The target is peptidase M20 from Flavobacteriales.

Target sequence: MEIPDKLKFEYLLSLDNHIETKGIDNRKETMKKIFEITKKIADLGFGEKDIHGITTDEEVYIKYEKWRKANNV

Starting nanobody, numbered sequentially along the chain: QVQLQESGGGLVQPGGSLRLSCAASGDTFNIDSMGWYRQAPGHQRELVAVKDDEDVELYTESVKGRFTISRDNARKMVYLQMNSLKPEDTAVYYCNALTSVSLGGIRIFFHYWGQGTQVTVSS

The predicted pose of the binder on its target:
Amino acid sequence: MEIPDKLKFEYLLSLDNHIETKGIDNRKETMKKIFEITKKIADLGFGEKDIHGITTDEEVYIKYEKWRKANNV
Amino acid sequence: QVQLQESGGGLVQPGGSLRLSCAASGDTFNIDSMGWYRQAPGHQRELVAVKDDEDVELYTESVKGRFTISRDNARKMVYLQMNSLKPEDTAVYYCNALTSVSLGGIRIFFHYWGQGTQVTVSS
């Protein structure tokens, strides 16, 4: 059983958006988004080792970049 | 690589206070955020508090108003002031750091964890 690809991409996007966002109020919202997605992953039964697997998997990043372009995000 | 070392855990009575410390060492120049997670026996590790490099803070609901996260960016330290402690706060508390680097125009993220410090709130 594995985290769905779309959820992996939404996680990476949430991190990218937070880093690129400026302004305290805007960054509070992007930080909340990170933890919403983290909770979705946890609710599916995954933990910190599975999230580490997202961030260290070269194939996930390749697919994520394609997904970003396809969805104009 | 980043190394994280927690300290400040211990045994305390309900209503008491503790201050946790976490020192980051190694390649610390790319730290985007630092925070605290906790894990009680039989439970998943859960977020307690996080603070980013722009001083934005987020807390889990059960600790709002009781816990305060702070950061010393010059010393690469993060602290968790824990007031009005309850038995349900009993857990191993882990320091976390999120870092990132850009490689070929792609941003890559890393999570680092400390070994944990035990907090026990009991009569």

All structures and binding effects described here came from calculation rather than experiment.

## Design 1: position 52

The first mutation put valine in place of the binder's Asp52, a CDR2 residue that hydrogen-bonded to the target's His18, formed a salt bridge with Arg27 and lay against Met31. Predicted affinity was lower, so the starting nanobody remained the running best. No reliable pose emerged, but valine can make neither polar bond, which probably explains the loss.

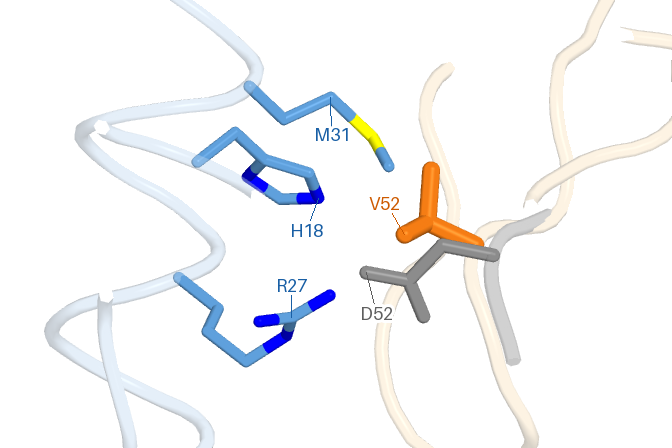
Valine in place of Asp52, overlaid on the earlier pose near His18, Arg27 and Met31, with the old side chain gray, the new one orange and target residues blue. These views use one predicted model apiece and draw its polar contacts as dashes; some don't hold up in repeat predictions, and the text doesn't count them.

## Design 2: positions 106 and 108

In CDR3, tyrosine went in place of Ile106 and phenylalanine in place of Ile108. Both isoleucines had touched the target's Tyr61, and Ile106 also met Glu65. The modelled interaction got stronger, and this became the running best. The rings kept the same partners, perhaps covering Tyr61 more fully, though their contributions could not be separated. The binder's Arg107 also gained a backbone hydrogen bond with Tyr61.

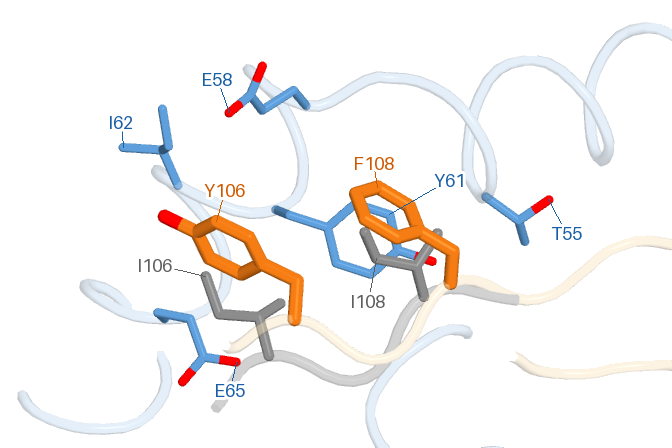
Tyrosine at 106 and phenylalanine at 108 beside the target's Tyr61 and Glu65.

## Design 3: positions 50 and 52

This design had tyrosine in place of Val50, which rested on the target's Met31 and Phe35, and tryptophan in place of Asp52, the partner of His18 and Arg27. It was predicted to bind much more weakly and was dropped. Its placement was uncertain; two large rings may have crowded CDR2 while removing the aspartate's charge.

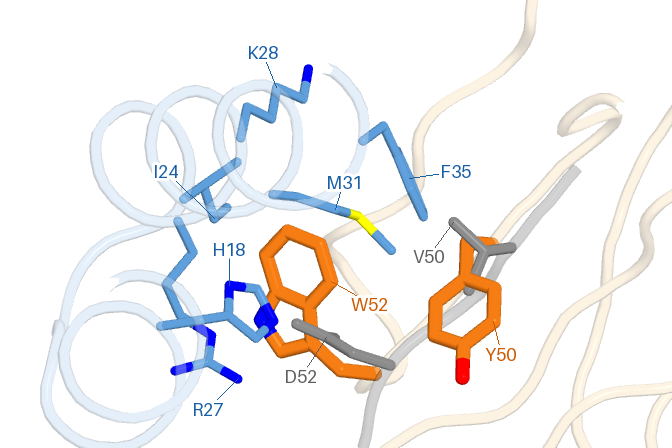
Tyrosine at 50 and tryptophan at 52 near the target's His18, Arg27, Met31 and Phe35.

## Design 4: positions 107 and 109

Isoleucine in place of Arg107 came with tyrosine in place of Phe109. The arginine had formed salt bridges with the target's Asp16 and Glu20, and the phenylalanine had nestled against Leu15, Ile19 and Thr55. The calculation strongly disfavored the pair, leaving design 2 ahead. There was no dependable pose, though losing two salt bridges was a plausible cause.

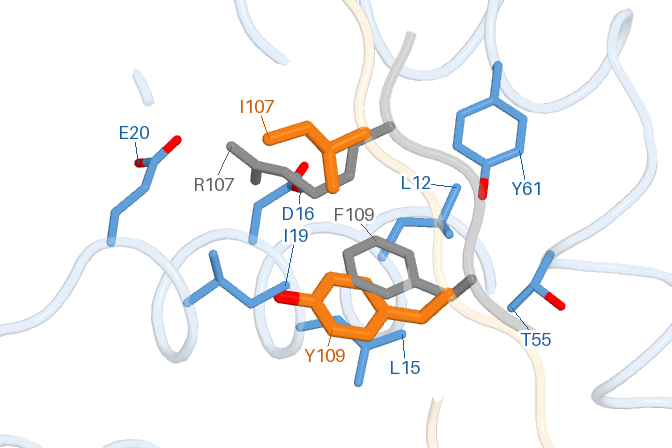
Isoleucine at 107 and tyrosine at 109, overlaid on the earlier pose near the target's Leu15, Asp16 and Glu20.

## Design 5: positions 52 and 109

Next came serine in place of Asp52, which bonded to the target's His18 and Arg27, and tryptophan in place of Phe109, which touched Leu15, Ile19 and Thr55. Predicted affinity was far lower, and neither mutation was kept. The complex could not be modelled with confidence. Serine cannot form a salt bridge, and tryptophan may have fitted poorly.

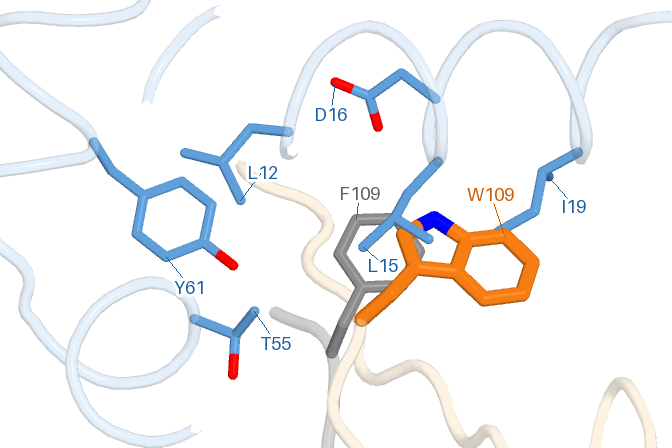
Tryptophan at 109, overlaid on the earlier pose near the target's Leu15, Ile19 and Thr55.

## Design 6: positions 56 and 109

Phenylalanine went in place of Val56, a CDR2 residue lying against the target's Arg27, Lys28 and Met31, and tyrosine in place of Phe109, beside Leu15, Ile19 and Thr55. Together they were predicted to weaken binding greatly and were set aside. Without a trustworthy pose the cause stayed open, although a ring might have overfilled the valine's space.

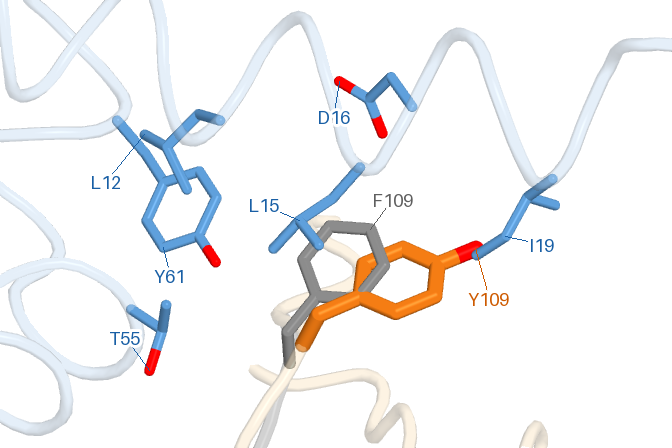
Tyrosine at 109, overlaid on the earlier pose near the target's Leu15, Asp16 and Thr55.

## Design 7: positions 58 and 107

This design combined isoleucine in place of Leu58, which contacted the target's Met31, Lys32 and Phe35, with leucine in place of Arg107, the partner of Asp16 and Glu20. The modelled interaction got much weaker, and design 2 stayed the running best. No clear pose was found. As in design 4, an acidic patch had lost its positive partner, though the altered branching at 58 could also have mattered.

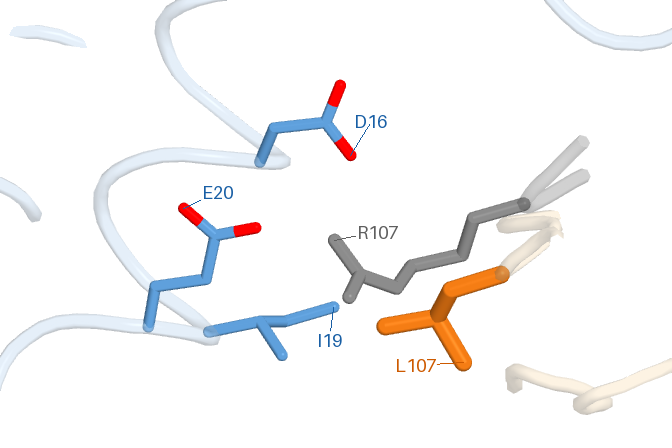
Leucine at 107, overlaid on the earlier pose near the target's Asp16, Ile19 and Glu20.

## Design 8: position 56

The only mutation was glutamate in place of Val56, next to the target's Arg27, Lys28 and Met31. Predicted affinity was much lower, so valine stayed. The pose was unreliable, but nearby positive charges evidently did not guarantee room for an acid. Valine probably sat against methionine and the hydrocarbon stems of arginine and lysine, where burying a charge is costly.

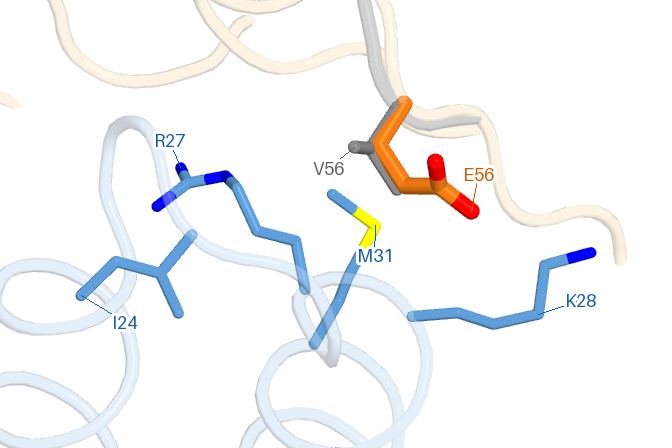
Glutamate at 56 near the target's Arg27, Lys28 and Met31.

## Design 9: positions 32 and 109

Phenylalanine went in place of Asp32, a CDR1 residue that only grazed the target's Ile19, and tyrosine in place of Phe109, which touched Leu15, Ile19 and Thr55. The design was predicted to bind far more tightly and became the running best.

Phe32 settled against Ile19, a natural hydrophobic partner. Tyr109 retained Leu15 and Thr55 and added hydrogen bonds to Asp16, including its backbone. Either mutation could have helped. The same tyrosine had appeared in designs 4 and 6, suggesting that those losses came from the accompanying mutations, or that tyrosine needed Phe32.

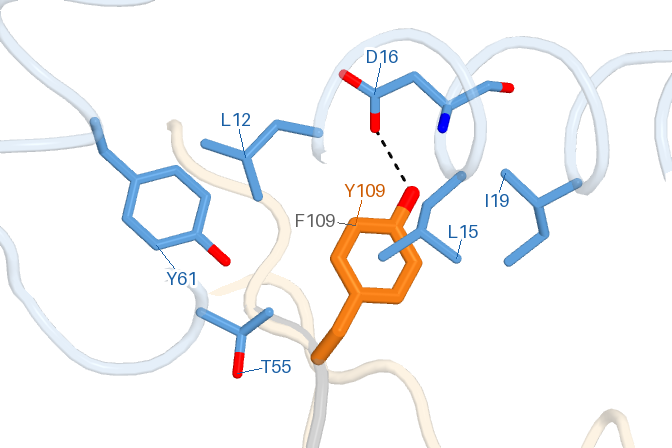
Tyrosine at 109 among the target's Leu15, Asp16, Ile19 and Thr55.

## Design 10: positions 108 and 109

Glutamine went in place of Phe108, which lay on the target's Tyr61, and phenylalanine in place of Tyr109, which bonded to Asp16. The calculation heavily disfavored this design, and it was discarded. Gln108 still reached Tyr61, but the binder's Tyr106 no longer did, and Phe109 made no hydrogen bonds to Asp16. Both reduced aromatic packing and the missing hydroxyl may have contributed.

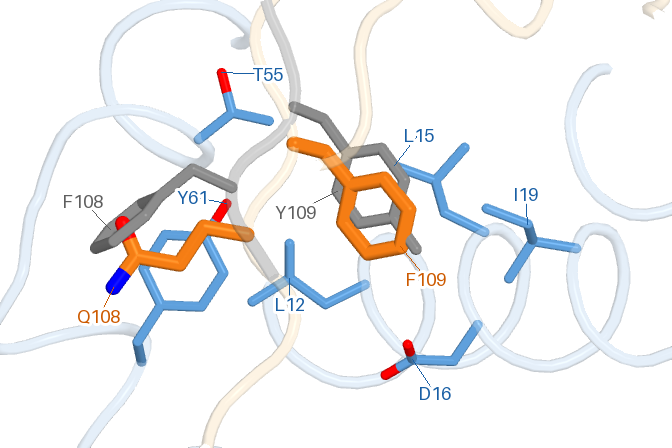
Glutamine at 108 and phenylalanine at 109 near the target's Asp16 and Tyr61.

## Design 11: position 104

Arginine went in place of Gly104, a CDR3 residue with no consistent target contact. Predicted affinity was higher, making this the running best. Arg104 formed a salt bridge with the target's Glu58, the likely source of the gain. The binder's Tyr106 also reached Glu58, and Phe108 met Thr56.

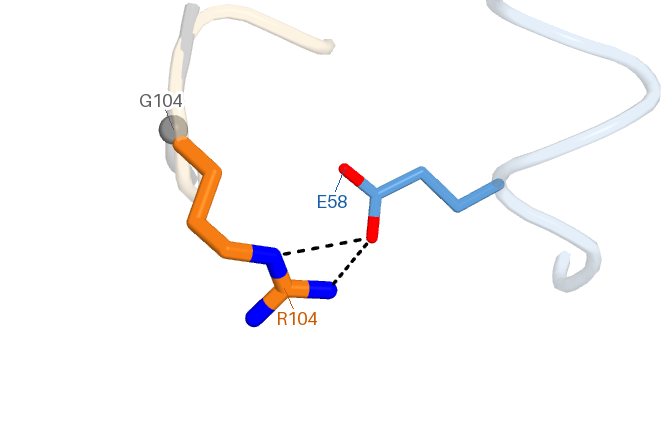
Arginine at 104 beside the target's Glu58.

## Design 12: position 57

This design had valine in place of Glu57, a CDR2 residue that brushed the target's Lys28 and Met31. Predicted affinity was essentially unchanged, and glutamate was retained. Valine only skimmed Met31, so the position seemed too peripheral to matter much.

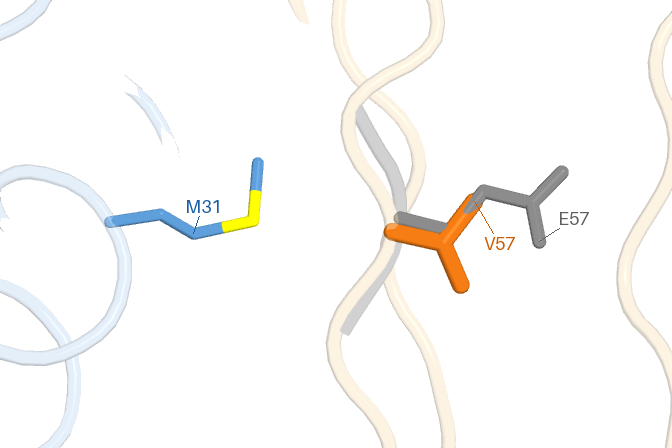
Valine at 57 near the target's Met31.

## Design 13: positions 109 and 111

Tryptophan in place of Tyr109 was paired with isoleucine in place of His111. The old residues had hydrogen-bonded to the target's Asp16 and Tyr11, respectively. The mutations were predicted to weaken binding sharply and were not kept. Trp109 still bonded to Asp16, though no longer to its backbone, while Ile111 lost the Tyr11 bond and made only glancing contacts. The binder's Tyr106 lost Glu58 and Tyr61, hinting that the loop had shifted.

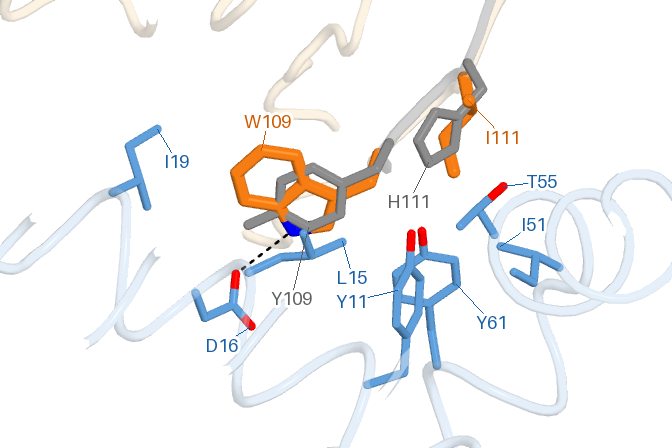
Tryptophan at 109 and isoleucine at 111 near the target's Tyr11, Leu15 and Asp16.

## Design 14: positions 53 and 108

Glycine went in place of Asp53, which formed a salt bridge with the target's Arg27, and leucine in place of Phe108, which covered Thr56, Glu58 and Tyr61. The modelled interaction got far weaker, leaving design 11 ahead. Gly53 made no lasting contact, although the binder's Glu54 picked up a salt bridge with Arg27. Leu108 reached only Tyr61, so lost packing may have shared the blame.

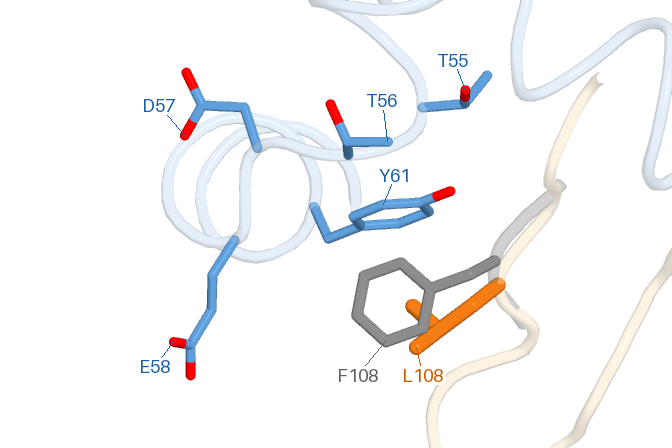
Leucine at 108 near the target's Thr56, Glu58 and Tyr61.

## Design 15: positions 58 and 106

Here glutamate stood in place of Leu58, which touched the target's Met31, Lys32 and Phe35, and phenylalanine in place of Tyr106, which touched Glu58, Tyr61 and Glu65. The design was predicted to bind about equally well, so the running best stood. The new glutamate kept Met31 and Phe35, while Phe106 kept all three partners and added Ile62. The hydroxyl at 106 seemed dispensable, unless opposing effects cancelled.

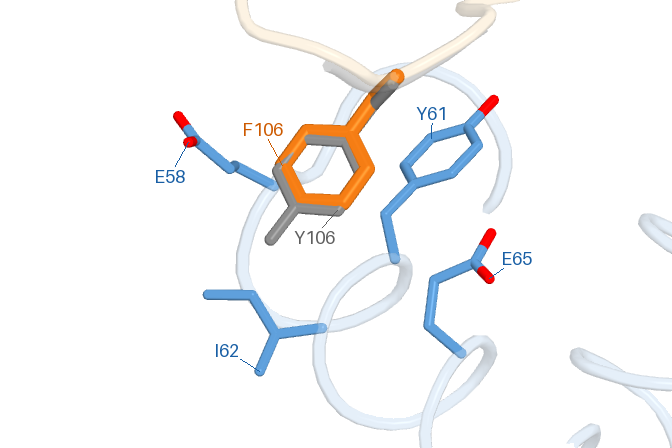
Phenylalanine at 106 beside the target's Glu58, Tyr61, Ile62 and Glu65.

## Design 16: positions 100 and 109

Threonine went in place of Ser100, a CDR3 residue in faint contact with the target's Ile19, and arginine in place of Tyr109, the neighbor of Leu15, Asp16 and Thr55. Predicted affinity was far lower, and both mutations were dropped. Arginine might have been expected to suit Asp16, but no credible pose was available to explain the result.

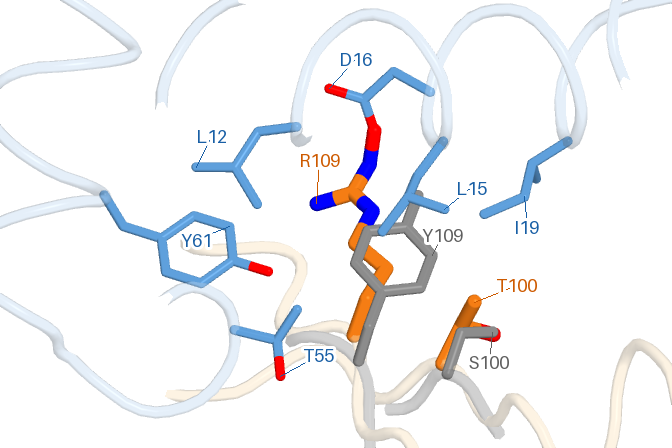
Threonine at 100 and arginine at 109 near the target's Leu15, Asp16 and Ile19.

## Design 17: positions 54 and 109

This design had glutamine in place of Glu54, which leaned on the target's Arg27, and lysine in place of Tyr109, which bonded to Asp16. The calculation showed no real preference, and the running best was unchanged. Gln54 still touched Arg27. Lys109 laid its stem against Leu15 and Ile19 and formed a salt bridge with Asp16, apparently substituting for tyrosine's ring and hydroxyl.

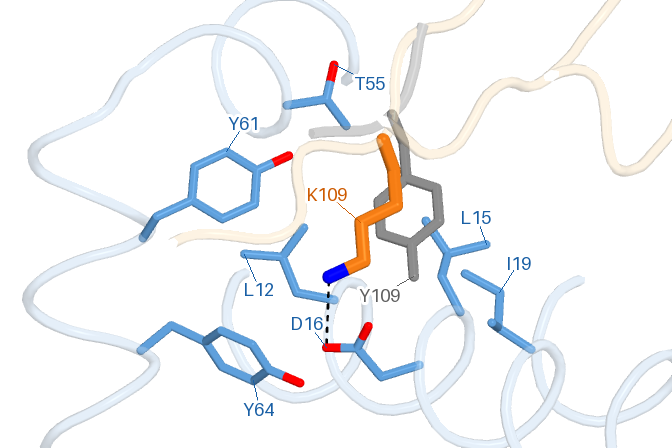
Lysine at 109 among the target's Leu15, Asp16 and Ile19.

## What the predictions favor

Design 11 was the overall best, carrying Phe32, Arg104, Tyr106, Phe108 and Tyr109. It was predicted to bind far more tightly than the starting nanobody, with a confidently modelled interface.

Final sequence: QVQLQESGGGLVQPGGSLRLSCAASGDTFNIFSMGWYRQAPGHQRELVAVKDDEDVELYTESVKGRFTISRDNARKMVYLQMNSLKPEDTAVYYCNALTSVSLRGYRFYFHYWGQGTQVTVSS

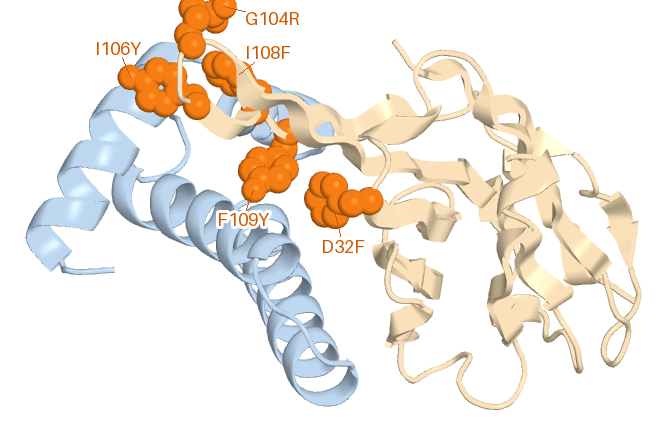
The final complex, with the target pale blue, the binder pale orange and the mutated side chains as orange spheres.

In CDR2, the predictions favored keeping Asp52 against the target's His18 and Arg27, with Asp53 beside it and compact hydrophobic residues at 50 and 56 against Met31. In CDR1, the best design offered phenylalanine at 32 to the target's Ile19.

In CDR3, they favored arginine at 104 for the target's Glu58 and at 107 for Asp16 and Glu20, rings at 106 and 108 over Tyr61, and His111 for Tyr11. Position 109 appeared to suit a side chain that both packed against Leu15 and bonded to Asp16, as tyrosine and lysine did, although designs with tryptophan or arginine there fared poorly.

The clearest mutations to avoid, each tested alone, were valine at 52 and glutamate at 56. Bulky rings in CDR2, removal of Arg107 and loss of the ring at 108 were also disfavored by the calculation, but only in combination with other mutations.